# Fitting a Minibinder to a Sphingobium DUF3168 Protein

The site on this DUF3168 domain-containing protein from Sphingobium posed a problem of mixed chemistry. A binder had to cover aromatic and aliphatic side chains while accommodating the charged groups and exposed backbone among them.

Target sequence: MATNLDLTHAMRGKIMAALKADTALAAIVGSRIYPQAVPATPVYPFIKLGAAITTPLFIDGNDGTQYSAAVHCFTKKGDDPEVEAMTINSEIVRILNTMEVAAIGVSLTMDVTPRQAQVMQDGDADAFHGFVTFDANAS

Starting binder, a helical design of 82 residues: SREDELRALLYELKPFIGDYYFFRRMGFRRMVRETYRHVRDLYDEIRQFESDVRDPELRREHRRLLREAREAIEDYERRYLN

All structures and outcomes here were computed rather than measured, so every judgment of binding is a prediction.

## Step 1: Positions 12 and 45

The binder received glutamine in place of Glu12 and tyrosine in place of Glu45. Glu12 had touched target Ile53 and hydrogen-bonded to Thr54, while Glu45 had no steady contact. The calculation favored the pair, which became the current lead. Gln12 kept only the Ile53 contact and Tyr45 found no steady partner, so their contacts did not explain the gain.

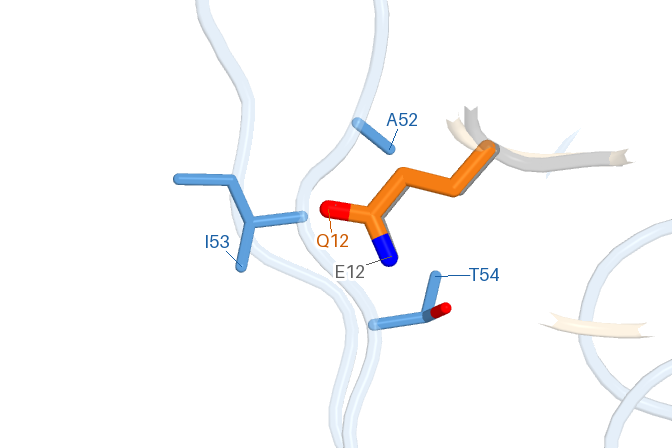
Glutamine in place of binder Glu12, near target Ala52, Ile53 and Thr54, with the old side chain gray, the new one orange and target residues blue. In every panel, a dashed line is a polar contact in that particular model; only those that persist from model to model count as bonds in the text.

## Step 2: Position 16

Leucine went in place of binder Phe16, which had covered target Ala51, Ala52 and Ile53. The swap was disfavored and set aside. Leu16 reached only Ala51, suggesting that in this setting it left hydrophobic surface uncovered.

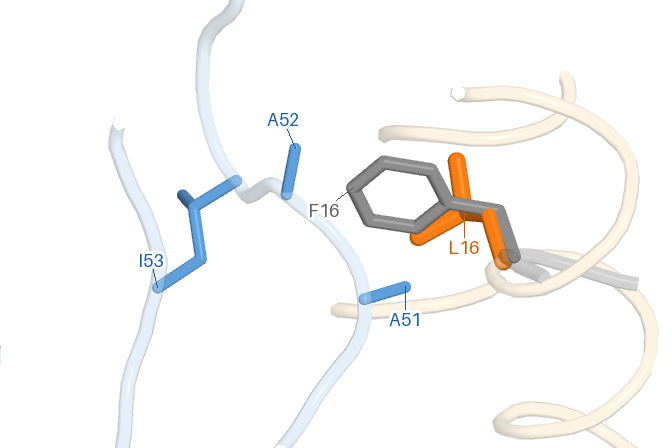
Leucine in place of binder Phe16, near target Ala51, Ala52 and Ile53.

## Step 3: Positions 15 and 42

The binder took asparagine in place of Pro15, which had rested on target Ala51, and tyrosine in place of Leu42, which had no steady contact. Favored by the calculation, this became the current lead. Asn15 kept Ala51, met target Gln36 and hydrogen-bonded to it through its own backbone. Tyr42 grazed target Ala52, Ile53 and Thr54. Either swap could have helped.

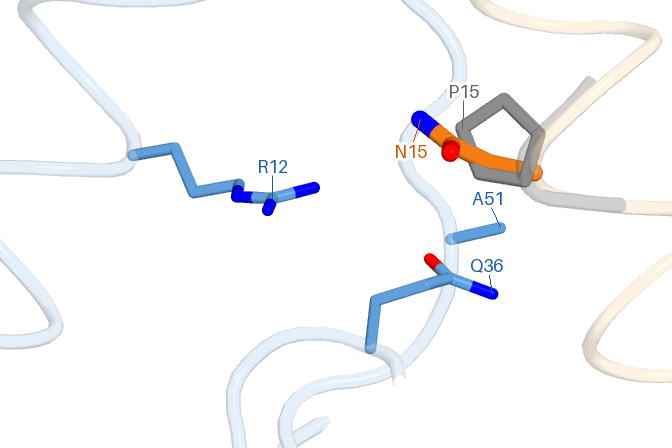
Asparagine in place of binder Pro15, near target Arg12, Gln36 and Ala51.

## Step 4: Positions 4 and 11

Lysine was put in place of both Asp4 and Tyr11 of the binder. Asp4 had touched target Thr3; Tyr11 had lain against target Leu5, Thr8 and His9 and hydrogen-bonded to Arg12. The calculation disfavored the pair. Lys4 reached target Met1 and the Ala2 backbone, but Lys11 made no steady contact. Losing the ring's packing was the likely cost.

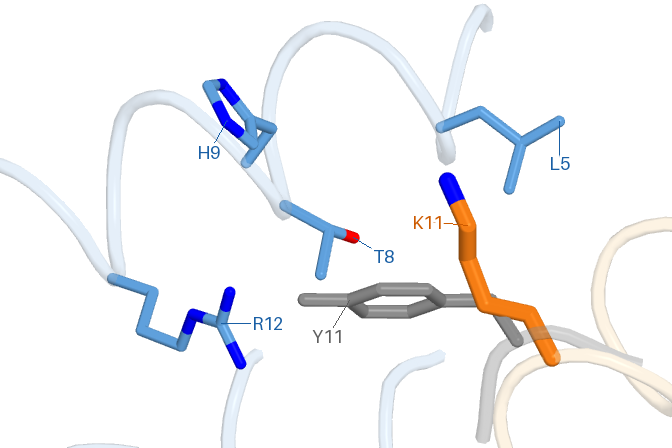
Lysine in place of binder Tyr11, near target Leu5, Thr8, His9 and Arg12.

## Step 5: Positions 22 and 25

This step tried histidine in place of binder Phe22 and leucine in place of Arg25. Phe22 had nestled among target Val38, Phe46, Lys48 and Phe74, while Arg25 had touched target Ala40 and hydrogen-bonded to the backbone of Val38 and Pro39. The result was strongly disfavored. His22 merely brushed Val38, and Leu25 kept only Ala40. Lost hydrophobic packing and lost hydrogen bonds were both plausible causes.

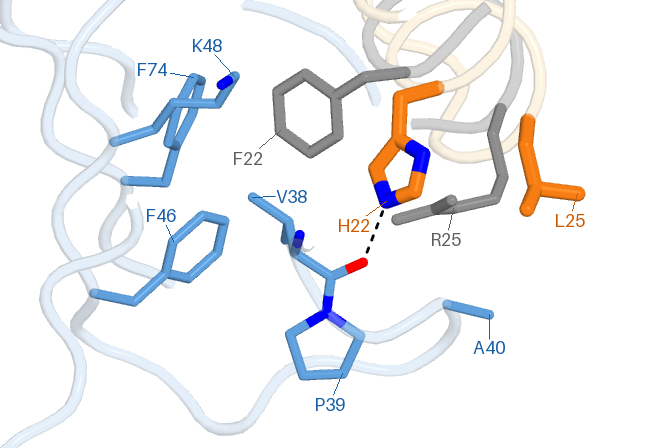
Histidine in place of binder Phe22 and leucine in place of Arg25, near target Val38, Pro39, Ala40, Phe46, Lys48 and Phe74.

## Step 6: Positions 7 and 26

The binder received isoleucine in place of Arg7, which had grazed target Leu5, and valine in place of Met26, which had met target Pro42 and Phe46. The calculation disfavored this by a wide margin. Ile7 still grazed Leu5, but Val26 lost Phe46. Shorter reach may have mattered, as may the modest helix propensity of valine.

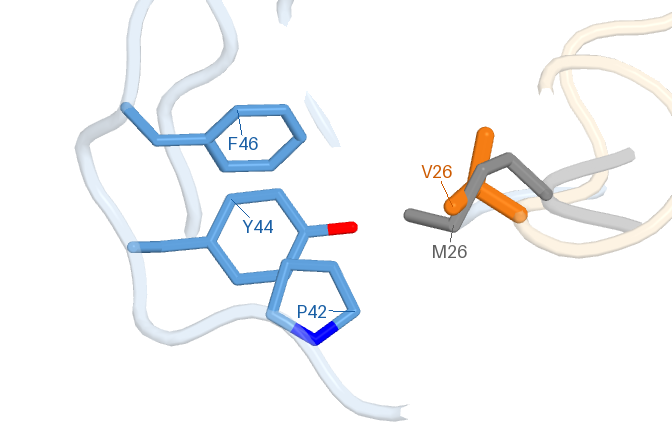
Valine in place of binder Met26, near target Pro42, Tyr44 and Phe46.

## Step 7: Position 19

Asparagine went in place of binder Asp19, which had formed a salt bridge with target Lys48, touched Ala51 and hydrogen-bonded to Gln36 and the Ala51 backbone. This lone swap was strongly disfavored. Asn19 retained just a hydrogen bond to Lys48. Because the two side chains are similar in size, the negative charge probably anchored this polar network.

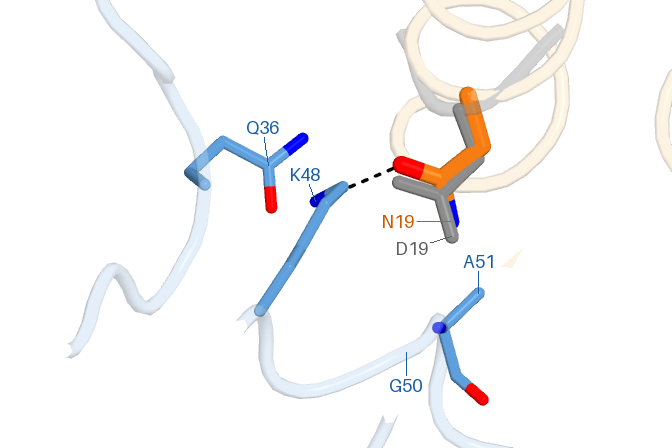
Asparagine in place of binder Asp19, near target Gln36, Lys48, Gly50 and Ala51.

## Step 8: Positions 37 and 62

The binder took glutamate in place of Arg37 and tryptophan in place of His62; neither original had steadily touched the target. The calculation was essentially indifferent, and the current lead stood. The replacements also made no steady contact, which presumably explained the tolerance.

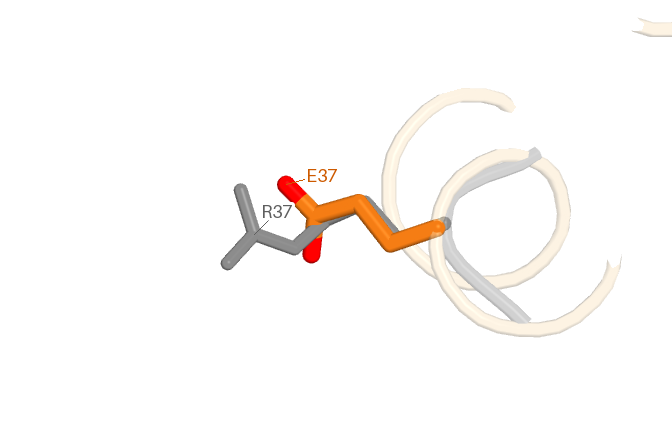
Glutamate in place of binder Arg37, with no target residue close enough to be drawn.

## Step 9: Position 8

Phenylalanine was tried in place of binder Ala8, which had sat against target Asn4 and Leu5. The calculation strongly disfavored it. Phe8 added contacts with target Thr8, Thr54 and Phe58, but binder Gln12 lost its hold on Thr54. The ring probably crowded a tight junction.

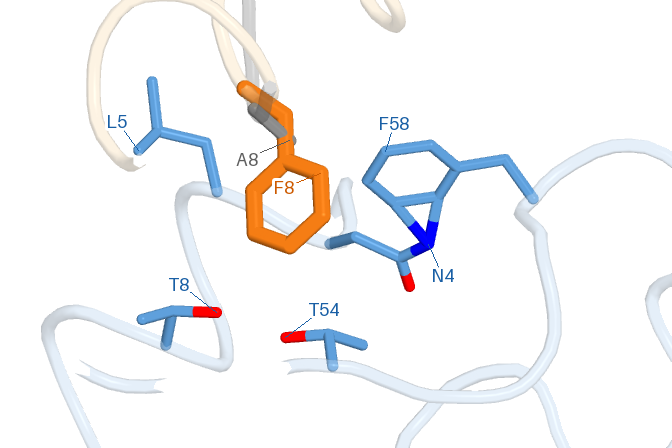
Phenylalanine in place of binder Ala8, near target Asn4, Leu5, Thr8, Thr54 and Phe58.

## Step 10: Position 15

Phenylalanine went in place of binder Asn15, the neighbor of target Gln36 and Ala51. This was disfavored. Phe15 touched both and reached target Arg12, but the backbone hydrogen bond to Gln36 vanished, as did the bonds from binder Tyr11 to Arg12 and from binder Asp19 to Gln36. Its bulk apparently disturbed the surrounding polar contacts.

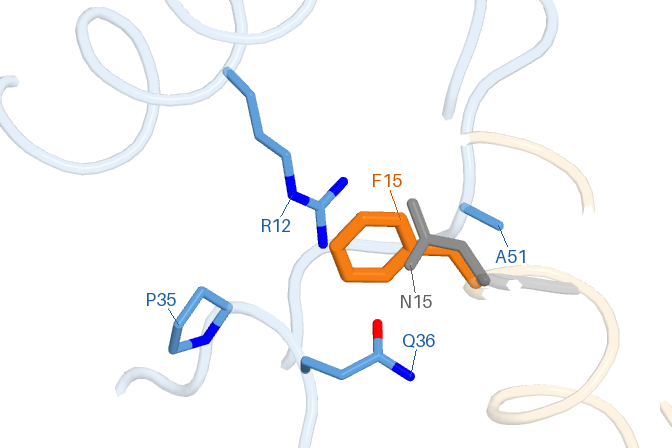
Phenylalanine in place of binder Asn15, near target Arg12, Pro35, Gln36 and Ala51.

## Step 11: Positions 7 and 19

The binder received leucine in place of Arg7, at the fringe of target Leu5, and glutamate in place of Asp19, the partner of target Gln36, Lys48 and Ala51. The calculation disfavored the combination. Leu7 still grazed Leu5. Glu19 preserved the salt bridge and Ala51 contacts and reached target Gly50, but lost Gln36. The longer acid may have fitted less well, although the leucine could have contributed.

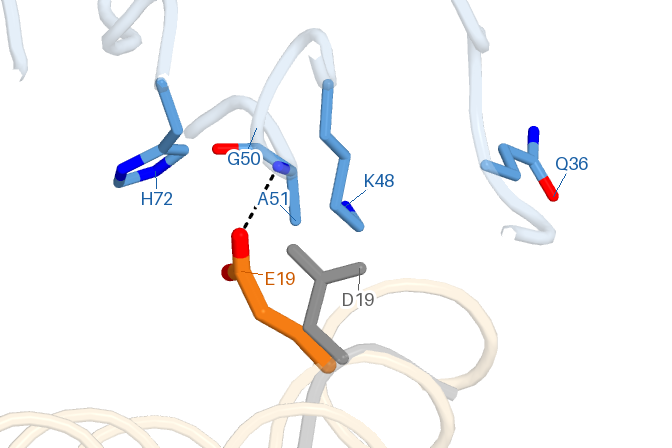
Glutamate in place of binder Asp19, near target Gln36, Lys48, Gly50, Ala51 and His72.

## Step 12: Position 16

Leucine was again put in place of binder Phe16, which still covered target Ala51, Ala52 and Ile53, now in a design carrying Asn15 and Tyr42. The calculation favored the swap, making this the current lead. Leu16 held both Ala51 and Ile53, binder His38 regained Ile53, and binder Gln12 hydrogen-bonded to target Thr8. The contrast with step 2 suggested that leucine's fit depended on its neighbors.

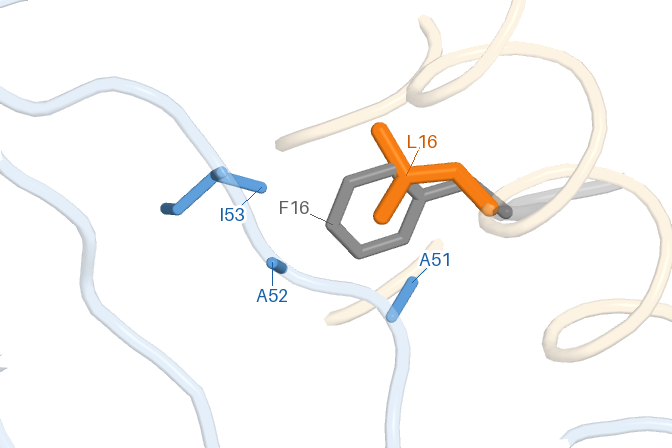
Leucine in place of binder Phe16, beside target Ala51, Ala52 and Ile53.

## Step 13: Positions 26 and 42

The binder took leucine in place of Met26 and isoleucine in place of Tyr42. Met26 had only brushed target Pro42, Tyr44 and Phe46, whereas Tyr42 now lay on target Ile53 and Leu57 and hydrogen-bonded to the Thr54 backbone. The pair was heavily disfavored. Leu26 met Pro42, but Ile42 had no steady contact, making the missing tyrosine the likelier cause.

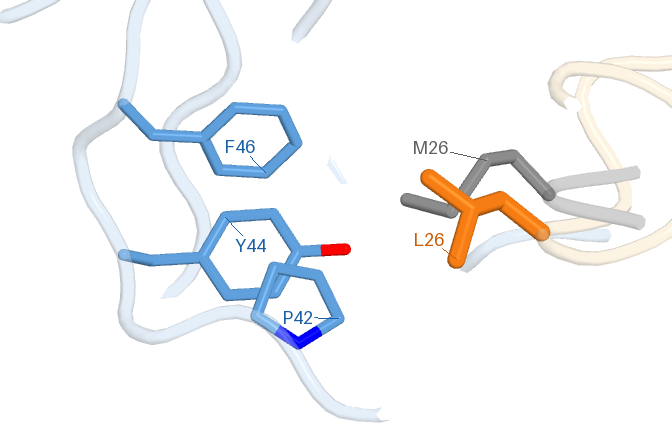
Leucine in place of binder Met26, near target Pro42, Tyr44 and Phe46.

## Step 14: Positions 42 and 45

Leucine went in place of binder Tyr42, with its contacts to target Ile53, Thr54 and Leu57, and arginine in place of binder Tyr45, which by now rested on target Leu57 and Phe58. The calculation strongly disfavored the change. Leu42 lost steady contact, and Arg45 only skimmed Phe58. Together, the rings had probably provided a cover that this hydrophobic loop needed.

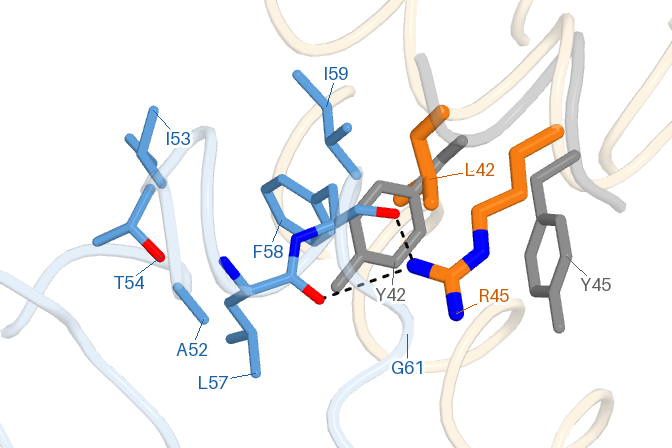
Leucine in place of binder Tyr42 and arginine in place of Tyr45, near target Ala52, Ile53, Thr54, Leu57, Phe58, Ile59 and Gly61.

## Step 15: Positions 16 and 28

The binder received glutamate in place of Leu16, which had touched target Ala51 and Ile53, and proline in place of Phe28, a loop residue against target Phe74 and Asp122. The result was sharply disfavored. Glu16 kept only Ala51, and Pro28 met only target His129. A charge on nonpolar surface and a lost aromatic contact could each have hurt.

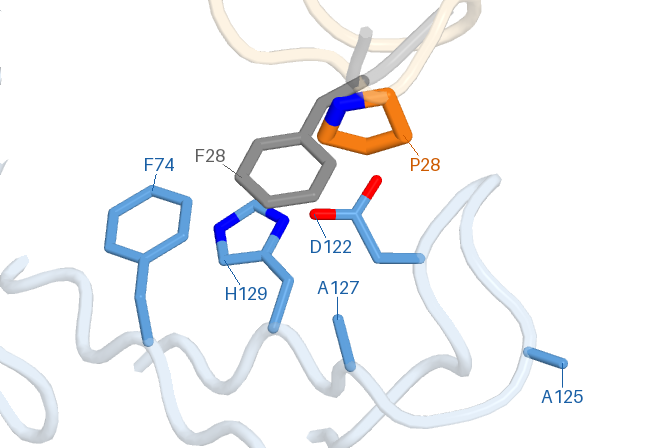
Proline in place of binder Phe28, near target Phe74, Asp122, Ala125, Ala127 and His129.

## Step 16: Positions 5 and 22

Arginine went in place of binder Glu5, which had grazed target Asn4 and Ile59, and methionine in place of binder Phe22, seated among target Val38, Phe46, Lys48 and Phe74. The calculation disfavored this by a large margin. Arg5 engaged target Ile59 and Asp60, but Met22 lost both phenylalanines. As in step 5, the pocket appeared to need a hydrophobic ring, though neither step isolated that swap.

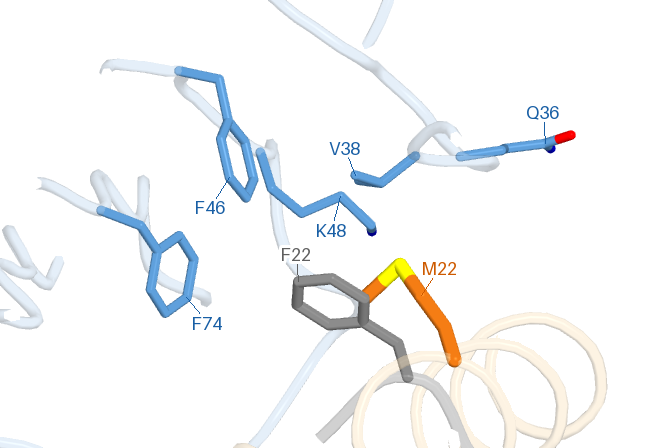
Methionine in place of binder Phe22, near target Gln36, Val38, Phe46, Lys48 and Phe74.

## What the target wanted

The best design came from step 12 and carried Gln12, Asn15, Leu16, Tyr42 and Tyr45. The calculation strongly favored it over the start and modeled its interface with confidence.

Final binder: SREDELRALLYQLKNLIGDYYFFRRMGFRRMVRETYRHVRDYYDYIRQFESDVRDPELRREHRRLLREAREAIEDYERRYLN

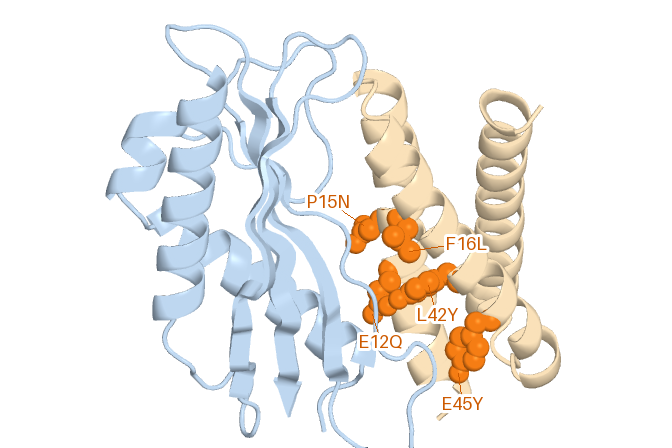
The whole final complex, with the target pale blue, the binder pale orange and side chains that differ from the start as orange spheres.

The predictions favored an interface built around the binder's first helix, with aspartate at position 19 facing target Lys48, phenylalanine at 22 against target Phe46 and Phe74, and tyrosine at 11 on the target helix. The clearest single-swap lessons were to keep the charge at 19, keep position 8 small and avoid a bulky ring at 15. Position 16 suited a hydrophobic side chain reaching target Ile53.

With evidence from paired swaps only, the predictions also favored binder Arg25 for backbone hydrogen bonds, Met26, Phe28 against target Phe74, and tyrosines at 42 and 45 over the target loop from Ile53 to Phe58. They argued against removing these aromatic rings, or adding bulk at the expense of neighboring hydrogen bonds.